An arginine juts from the helical face of our target, offering a positive charge among many glutamates and patches of hydrophobic surface. The target is a WXG100 family type VII secretion target from Mycobacteroides, possibly just one domain of it, and the binder is a nanobody.

Target sequence: MAERSYDLDAMQEHIDFLTKQIESLTDQAKNVERTAEGVLSQYEGQGAEKFMEASAEWRTKFAQHLESLGALRDRIKITHGNYLDARTKNREMFPGA

Starting nanobody: QVQLQESGGGLVQAGGSLRLSCAVSGSGIDILVVDWYRQAPGKQRELVASLLSPRKAFYADSVKGRFTITRDNAKNTVYLQMNSLKPEDTAVYYCHAIILNRGRGPSVSQYWGQGTQVTVSS

Backbone model:
């Protein structure tokens, strides 16, 4: 009973943390893209193509990481909601008790 | 749900032109990056064009000067204009996007369209 109650607070804290991390990492990725654009604007030809390809691979891997963090947050949200629903049903079954 | 829908492929004679479209559906989205890839039969998927900012695009050497990637932010649509097409451009073309969706909390995901066939006859 008491252990379940503070688990809800910990779940909410993890949801908030992952939300902020996703936003922060997205902003950092935008800065990396701006830097890559600046570098690529100084190059033409074969060097620019190879840098473009490496950047695309990096973006794909980084997006996969962010997607995994979002999935983890969403699974915690579902679990948190399920615990809240169960607590509400227990209160409805035993009002005033 | 975010979805990418390519269109504009088909059969064209060498020297001809096609314009591919990639329409991105969904509300509350920010399209962070858009790329076009292609895959010829028996070959690995290759990057064709990348749109890094509204004014900066990069192209594979094999298509540079012939292909142009652009974006219409009002329509959430990305285009690939393909001119002076050659038989070696024959492939399935895929739109790829990295998208921030803010709907029920920020989520970043990558999305691929189903592909559109481009066939260039000699």
């Amino acid at each position: 009973m008491a252990e379940r109650s503070y688990d809800l607070d910990a779940m909410q804290e993890h949801i908030d943390f992952l939300t902020k991390q996703i936003e922060s990492l997205t902003d950092q990725a935008k800065n990396v893209e701006r830097t890559a654009e600046g570098v690529l604007s100084q190059y033409e030809g074969q060097g620019a193509e190879k840098f473009m390809e490496a950047s695309a691979e990096w973006r794909t891997k980084f997006a996969q990481h962010l997607e995994s963090l979002g999935a983890l947050r969403d699974r915690i949200k579902i679990t948190h909601g399920n615990y809240l629903d169960a607590r509400t049903k227990n209160r409805e079954m035993f009002p005033g008790a | 749900q975010v979805q990418l829908q390519e269109s504009g492929g088909g059969l064209v004679q060498a020297g001809g032109s096609l314009r591919l479209s990639c329409a991105v559906s969904g509300s509350g989205i920010d399209i962070l990056v858009v790329d076009w890839y292609r895959q010829a039969p028996g070959k690995q998927r290759e990057l064709v064009a990348s749109l890094l900012s509204p004014r900066k695009a990069f192209y594979a050497d094999s298509v540079k000067g012939r292909f142009t990637i652009t974006r219409d932010n009002a329509k959430n649509t990305v285009y690939l204009q393909m001119n002076s097409l050659k038989p070696e451009d024959t492939a399935v073309y895929y739109c790829h996007a990295i998208i921030l969706n803010r709907g029920r909390g920020p989520s970043v995901s990558q999305y691929w369209g189903q592909g559109t066939q481009v066939t260039v006859s000699s």

The structures are computed, and every effect on binding is a model's prediction rather than a measurement. Residues are numbered sequentially along each chain, not by an antibody scheme. Each trial changes the running best, initially the starting nanobody, and is compared with it.

Q: What does Asp35Asn do in the binder's CDR1 loop?

A: It is predicted to be harmful. Asp35 forms a salt bridge with that arginine, the target's Arg59, whereas the neutral asparagine hydrogen-bonds to target Thr60. The pose shifts, and binder Ser50 loses its own hydrogen bond to Arg59. With side-chain size almost unchanged, the negative charge seems to be what matters.

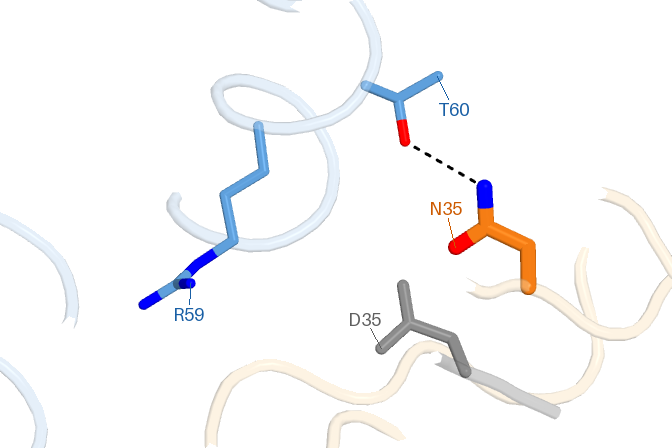
Asp35Asn beside Arg59 and Thr60, with the old side chain gray, the new one orange and target residues blue. The close-ups each come from a single predicted structure, whose polar contacts are dashed; only those that persist from model to model count as bonds in the text.

Q: What about Ile98Leu, Ser109Asn and Gln110Lys in CDR3?

A: This is a far poorer predicted binder. Ile98 originally rests against target Arg59 and Ala63, Ser109 lies against Glu67, and Gln110 grazes the same helix. The variant has no reliable placement, so its contacts cannot tell us which change is responsible.

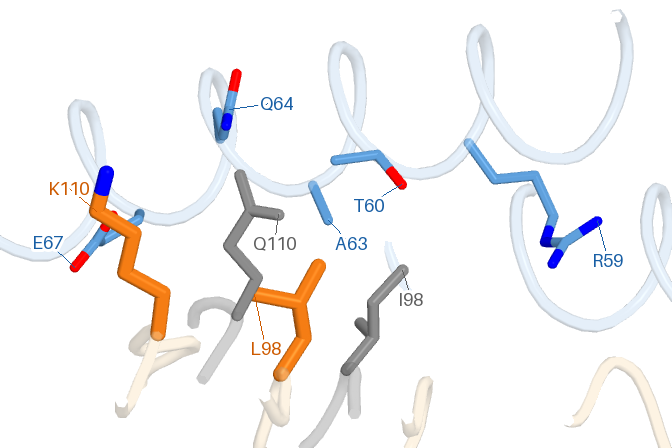
Gln110Lys and Ile98Leu near target Arg59, Thr60, Ala63, Gln64 and Glu67.

Q: And His96Arg alone, at the base of CDR3?

A: It is predicted to be very harmful. His96 only brushes target Thr60, yet the model cannot confidently dock the arginine variant. A long, positive side chain may crowd this spot or repel the target's nearby Arg59.

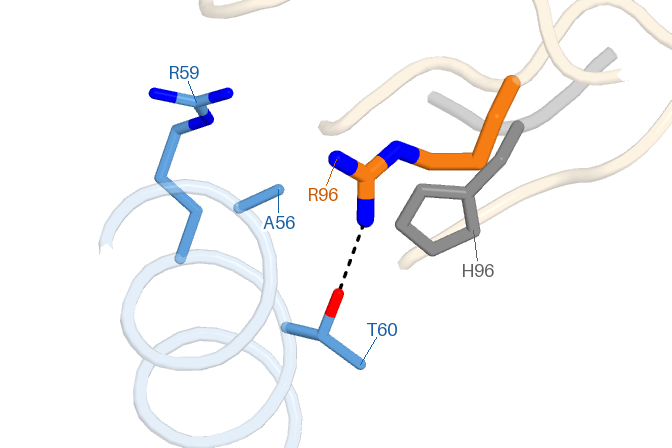
His96Arg with target Ala56, Arg59 and Thr60.

Q: How do Asp30Asn, Ser53Arg and Leu100Tyr fare, one in each CDR?

A: Together they are predicted to be harmless, but no improvement. Binder position 53 trades a hydrogen bond with target Glu37 for a salt bridge, Tyr100 settles against target Thr26, and position 30 loses its faint touch on Lys30. The added contacts bring no net gain, and the starting design stays.

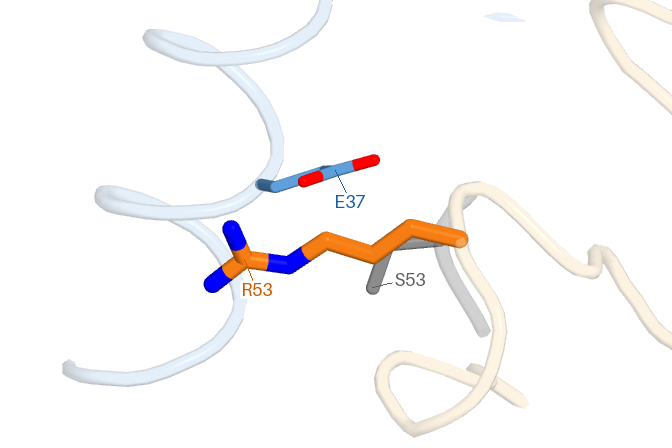
Ser53Arg beside target Glu37.

Q: What happens with Ser53Glu in CDR2?

A: Predicted binding is essentially unchanged. The serine's hydrogen bond to target Glu37 gives way to a glancing contact, which suggests that this bond is dispensable. The change is not kept.

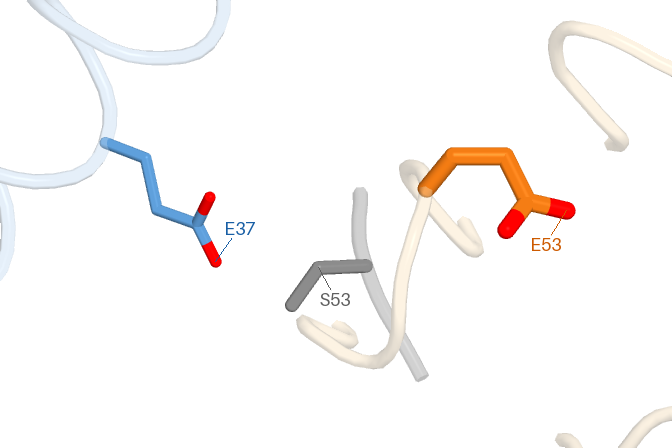
Ser53Glu next to target Glu37.

Q: What comes of Asp35Gly, Leu100His and Val108Ala?

A: The result is a much poorer predicted binder, with no dependable pose. Glycine removes the charge that pairs with target Arg59, and alanine shortens the side chain resting on Leu66, while Leu100 had only grazed Thr26. The lost charge is a plausible cause, though not isolated here.

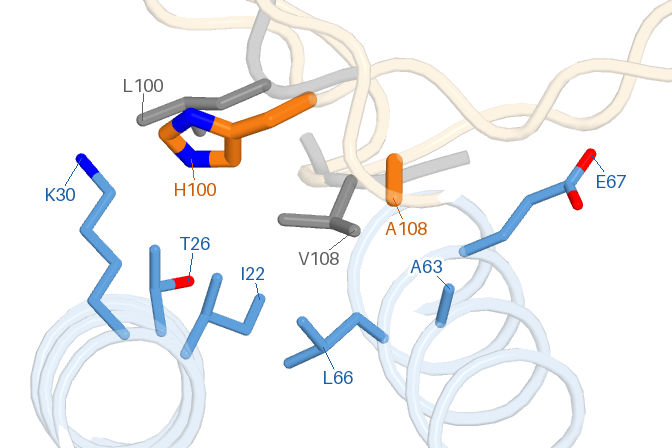
Val108Ala and Leu100His near target Ile22, Thr26, Lys30, Ala63, Leu66 and Glu67.

Q: How about Asp35Gln, Ile98Val and Ser107Pro?

A: The set is predicted to be very harmful, and no convincing complex emerges. Glutamine cannot form the salt bridge to target Arg59, valine offers less surface to Arg59 and Ala63, and proline lacks the hydroxyl of Ser107, which hydrogen-bonds to Arg73. Any of these could contribute.

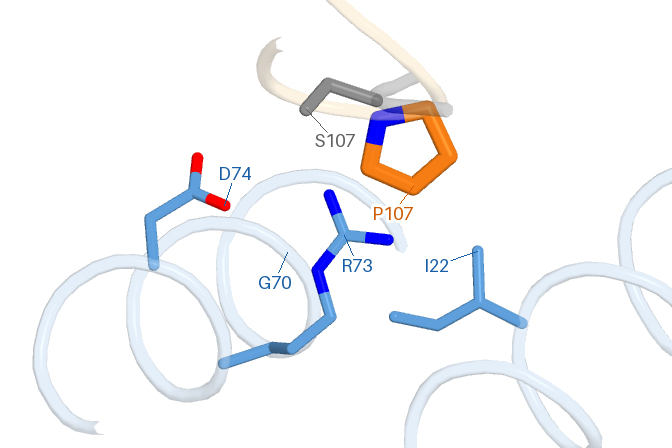
Ser107Pro among target Ile22, Gly70, Arg73 and Asp74.

Q: What do Pro54Glu and Phe58Leu in CDR2 do alongside Ser109Gly in CDR3?

A: They give a better predicted binder, which becomes the running best. Leu58 keeps the phenylalanine's contacts with target Leu40 and Met52 and also reaches Phe51, so a smaller, flexible side chain may fit this hydrophobic patch better. Position 54 has no stable contact before or after, and Gly109 largely lets go of target Glu67.

Elsewhere, binder Leu32 meets Thr26, Val108 meets Ala63, and Gln110 hydrogen-bonds to the backbone of Thr60. The credit belongs to the set as a whole.

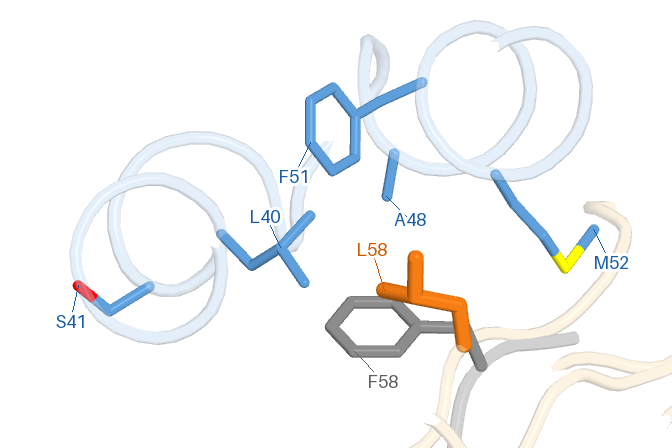
Phe58Leu with target Leu40, Ser41, Ala48, Phe51 and Met52.

Q: What if Ser53Glu returns with Tyr59Ile and Arg102Met?

A: This combination is predicted to be strongly harmful. The binder's new Glu53 forms a salt bridge with target Lys30, but light contacts fade between position 59 and target Glu49, and between position 102 and Glu23. Binder Leu32 also leaves Thr26. Ser53Glu was neutral earlier, so its companions or the new background may be responsible.

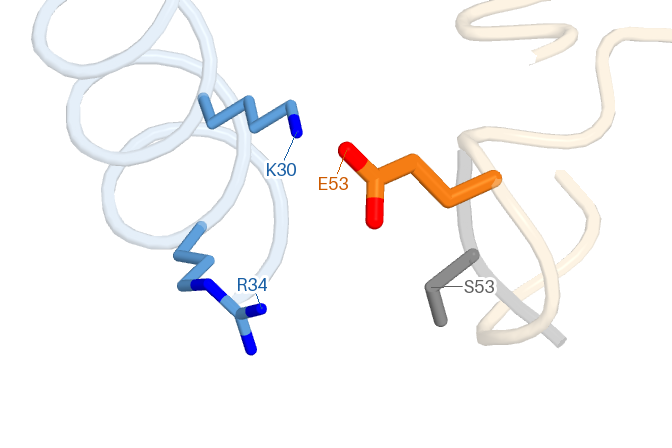
Ser53Glu near target Lys30 and Arg34, with the old binder laid onto the new pose.

Q: How does CDR2 respond to Glu54Pro, Lys56Gly and Leu58Phe?

A: The variant is a far poorer predicted binder and cannot be placed with confidence. Two changes simply restore starting residues. The third removes Lys56, which lies against target Glu37 and forms a salt bridge with Glu44, so losing a positive side chain on this acidic stretch is a reasonable suspect.

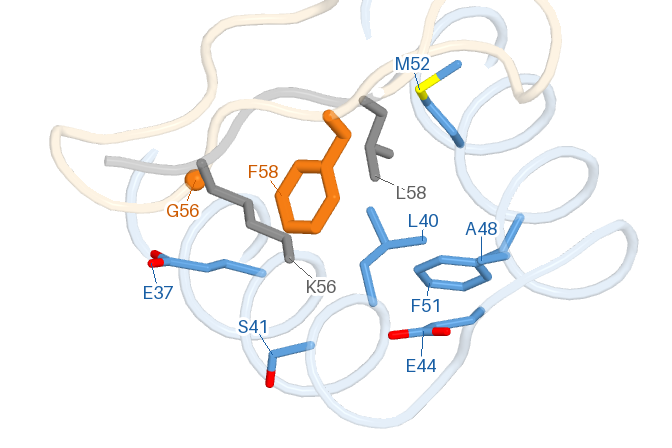
Leu58Phe and Lys56Gly near target Glu37, Leu40, Glu44, Phe51 and Met52.

Q: What is the effect of Leu32Val, Tyr59Asn and Ile98Leu?

A: They are predicted to do substantial harm. The shorter Val32 no longer reaches target Thr26, Asn59 only skims Met52, and Leu98 keeps Ala63 but loses Arg59. Binder Arg104 also gives up its backbone hydrogen bond to Lys77. Thinner packing may explain the drop.

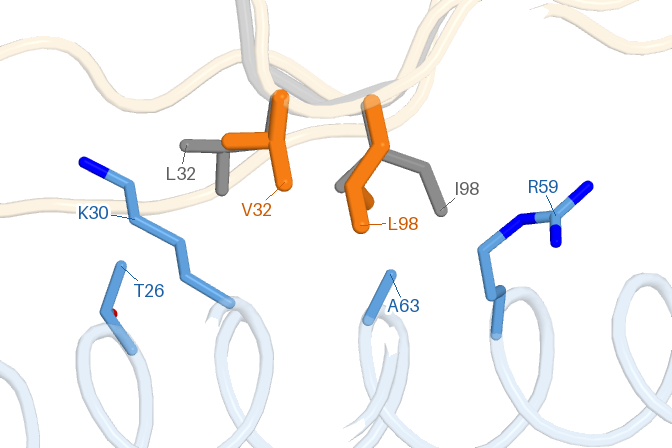
Ile98Leu and Leu32Val with target Thr26, Lys30, Arg59 and Ala63.

Q: And Leu52Ile, Leu58Thr and Pro106Asp?

A: This is a much poorer predicted binder. Ile52 gains packing on target Glu33, but Thr58 holds only Met52, losing Leu40 and Phe51. Asp106 keeps the backbone hydrogen bond to target Arg73, yet abandons the proline's seat on Thr19, Ile22 and Glu23 and puts a negative charge near Glu23. Both patches probably prefer a nonpolar partner.

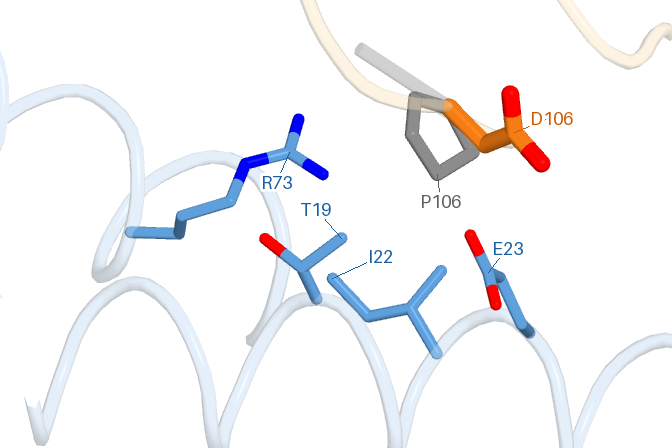
Pro106Asp beside target Thr19, Ile22, Glu23 and Arg73.

Q: Where do Asp35Met, Leu100Tyr and Gly105Glu lead?

A: They are predicted to be very harmful, leaving no trustworthy pose. Methionine cannot supply the charge for target Arg59. Glutamate replaces a glycine that just touches Arg73 and may give CDR3 needed flexibility. Leu100Tyr, near target Thr26, was tolerated in an earlier set and is less suspect.

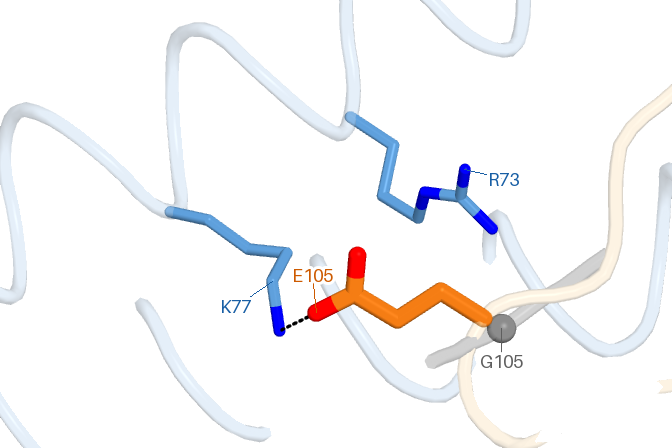
Gly105Glu near target Arg73 and Lys77.

Q: What about three aromatics, Leu58Tyr, Leu100Phe and Arg102Tyr?

A: The outcome is a far poorer predicted binder whose placement is uncertain. Leu58 had nestled against target Leu40, Phe51 and Met52, while the other two only grazed Thr26 and Glu23. Tyrosine's hydroxyl may sit badly in the hydrophobic patch, but no new contacts are available to confirm that.

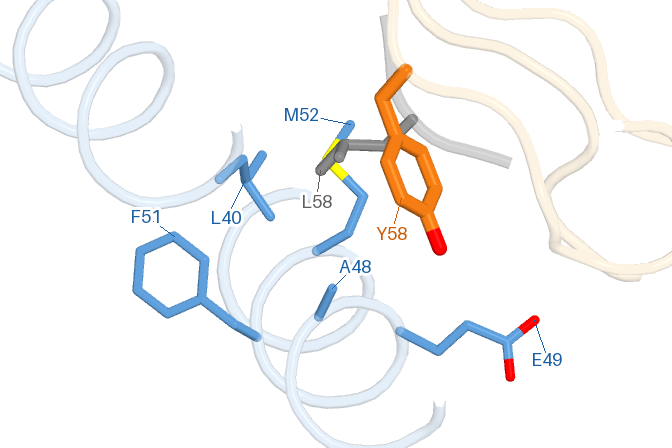
Leu58Tyr with target Leu40, Ala48, Glu49, Phe51 and Met52.

Q: How do Arg55Asp in CDR2 and Gly103Val and Ser107Arg in CDR3 fare?

A: They are predicted to be helpful and are all carried forward. In place of the serine's hydrogen bond to target Arg73, Arg107 stretches over Gly70 and Ala71 to form a salt bridge with Asp74. Those small residues seem to leave room for a long side chain.

Position 55 loses its salt bridge with target Glu37, and position 103 still makes no lasting contact. Meanwhile, binder Leu52 and Ser53 engage target Glu33. Arg107 is an appealing explanation, but it is not tested alone.

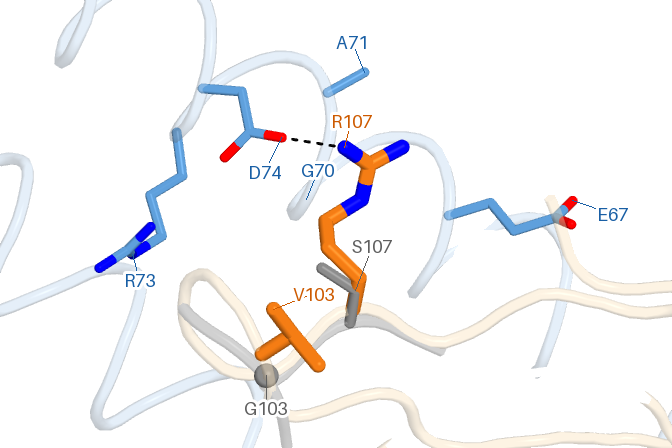
Ser107Arg and Gly103Val, shown with target Glu67, Gly70, Ala71, Arg73 and Asp74.

Q: What follows from Ser50Asp, Glu54Phe and Val108Ile?

A: The design is a much poorer predicted binder. Asp50 turns a hydrogen bond with target Arg59 into a salt bridge, and Ile108 keeps the contacts with Ala63 and Leu66. Phe54 rests on target Arg34 and Glu37 but loses the salt bridge that Glu54 now makes with Arg34. Binder Leu52 also leaves Glu33 and Arg59, so disrupted CDR2 packing may outweigh the gains.

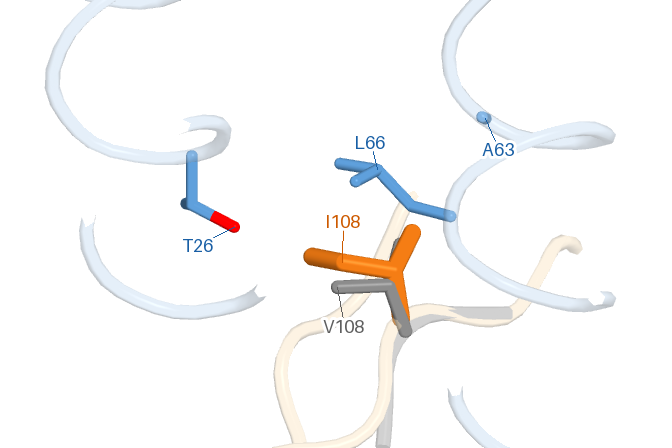
Val108Ile near target Thr26, Ala63 and Leu66.

Q: What do Val33Thr, Ser50Arg and Arg107Tyr do?

A: They are predicted to be strongly harmful. Thr33 still lies against target Arg59, but Arg50 replaces a hydrogen bond to that residue with a neighboring positive charge. Tyr107 rests on target Glu67 and Gly70, with no salt bridge to Asp74. Charge matching appears to suffer in both places.

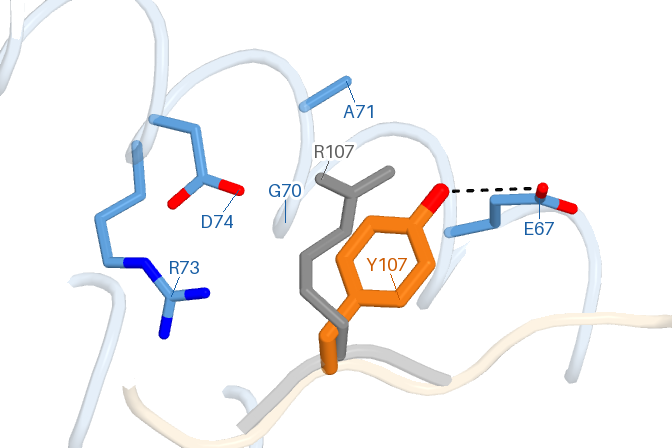
Arg107Tyr with target Glu67, Gly70, Ala71, Arg73 and Asp74.

Q: And Val33Pro on its own, in CDR1?

A: This is a better predicted binder and the new running best. Proline keeps the valine's contact with target Arg59 and adds target Glu33, while binder Leu52 gains Glu37. The gain belongs to this one change, perhaps because the ring fits snugly and steadies the loop.

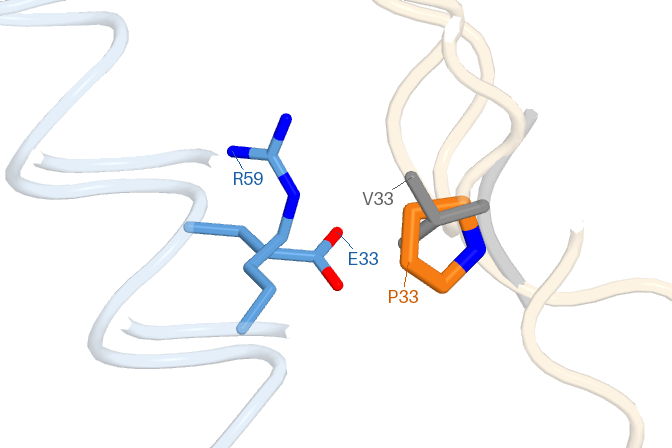
Val33Pro beside target Glu33 and Arg59.

Q: How do Pro33Leu, Arg107Asn and Gly109Ser compare?

A: They are predicted to be very harmful. Leu33 holds target Arg59 but loses Glu33, as does the backbone of binder Ser53. Asn107 hydrogen-bonds to target Arg73 instead of reaching Asp74, and Ser109 hydrogen-bonds to Glu67. These new bonds apparently cannot replace the lost packing and salt bridge.

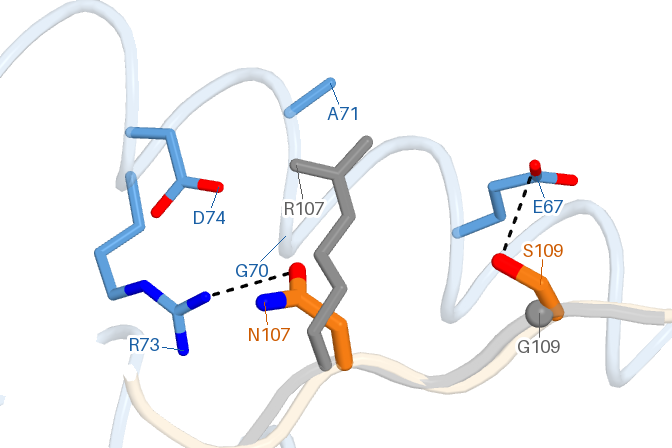
Arg107Asn and Gly109Ser near target Glu67, Gly70, Ala71, Arg73 and Asp74.

The best design overall carries Val33Pro, Pro54Glu, Arg55Asp, Phe58Leu, Gly103Val, Ser107Arg and Ser109Gly. It is a far better predicted binder than the start, with a confidently modelled interface.

Final nanobody: QVQLQESGGGLVQAGGSLRLSCAVSGSGIDILPVDWYRQAPGKQRELVASLLSEDKALYADSVKGRFTITRDNAKNTVYLQMNSLKPEDTAVYYCHAIILNRVRGPRVGQYWGQGTQVTVSS

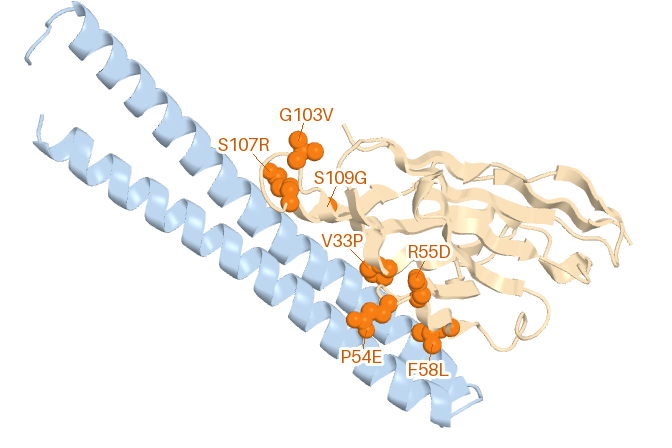
The final complex, with the target pale blue, the binder pale orange and side chains that differ from the start as orange spheres.

So what does this target want? At its Arg59, the predictions favor a negative charge from binder Asp35, a small hydrogen-bonding partner in Ser50, and compact packing from Pro33 and Ile98. They favor nonpolar side chains on the flanking patches: Leu58 on target Leu40 and Met52, Pro106 on Thr19 and Ile22, and Val108 on Ala63 and Leu66. Farther out, the favored design pairs binder Arg107 with target Asp74 and Glu54 with Arg34, and lays Lys56 against Glu37. Most of these preferences are inferred from grouped changes.

The clearest things to avoid, according to the predictions, are neutralizing binder Asp35 and placing arginine at position 96. Arginine at 50, polar side chains at 58 and an acid at 106 appear only in poorer designs. An extra salt bridge is no guarantee of better predicted binding, especially when the packing around it is lost.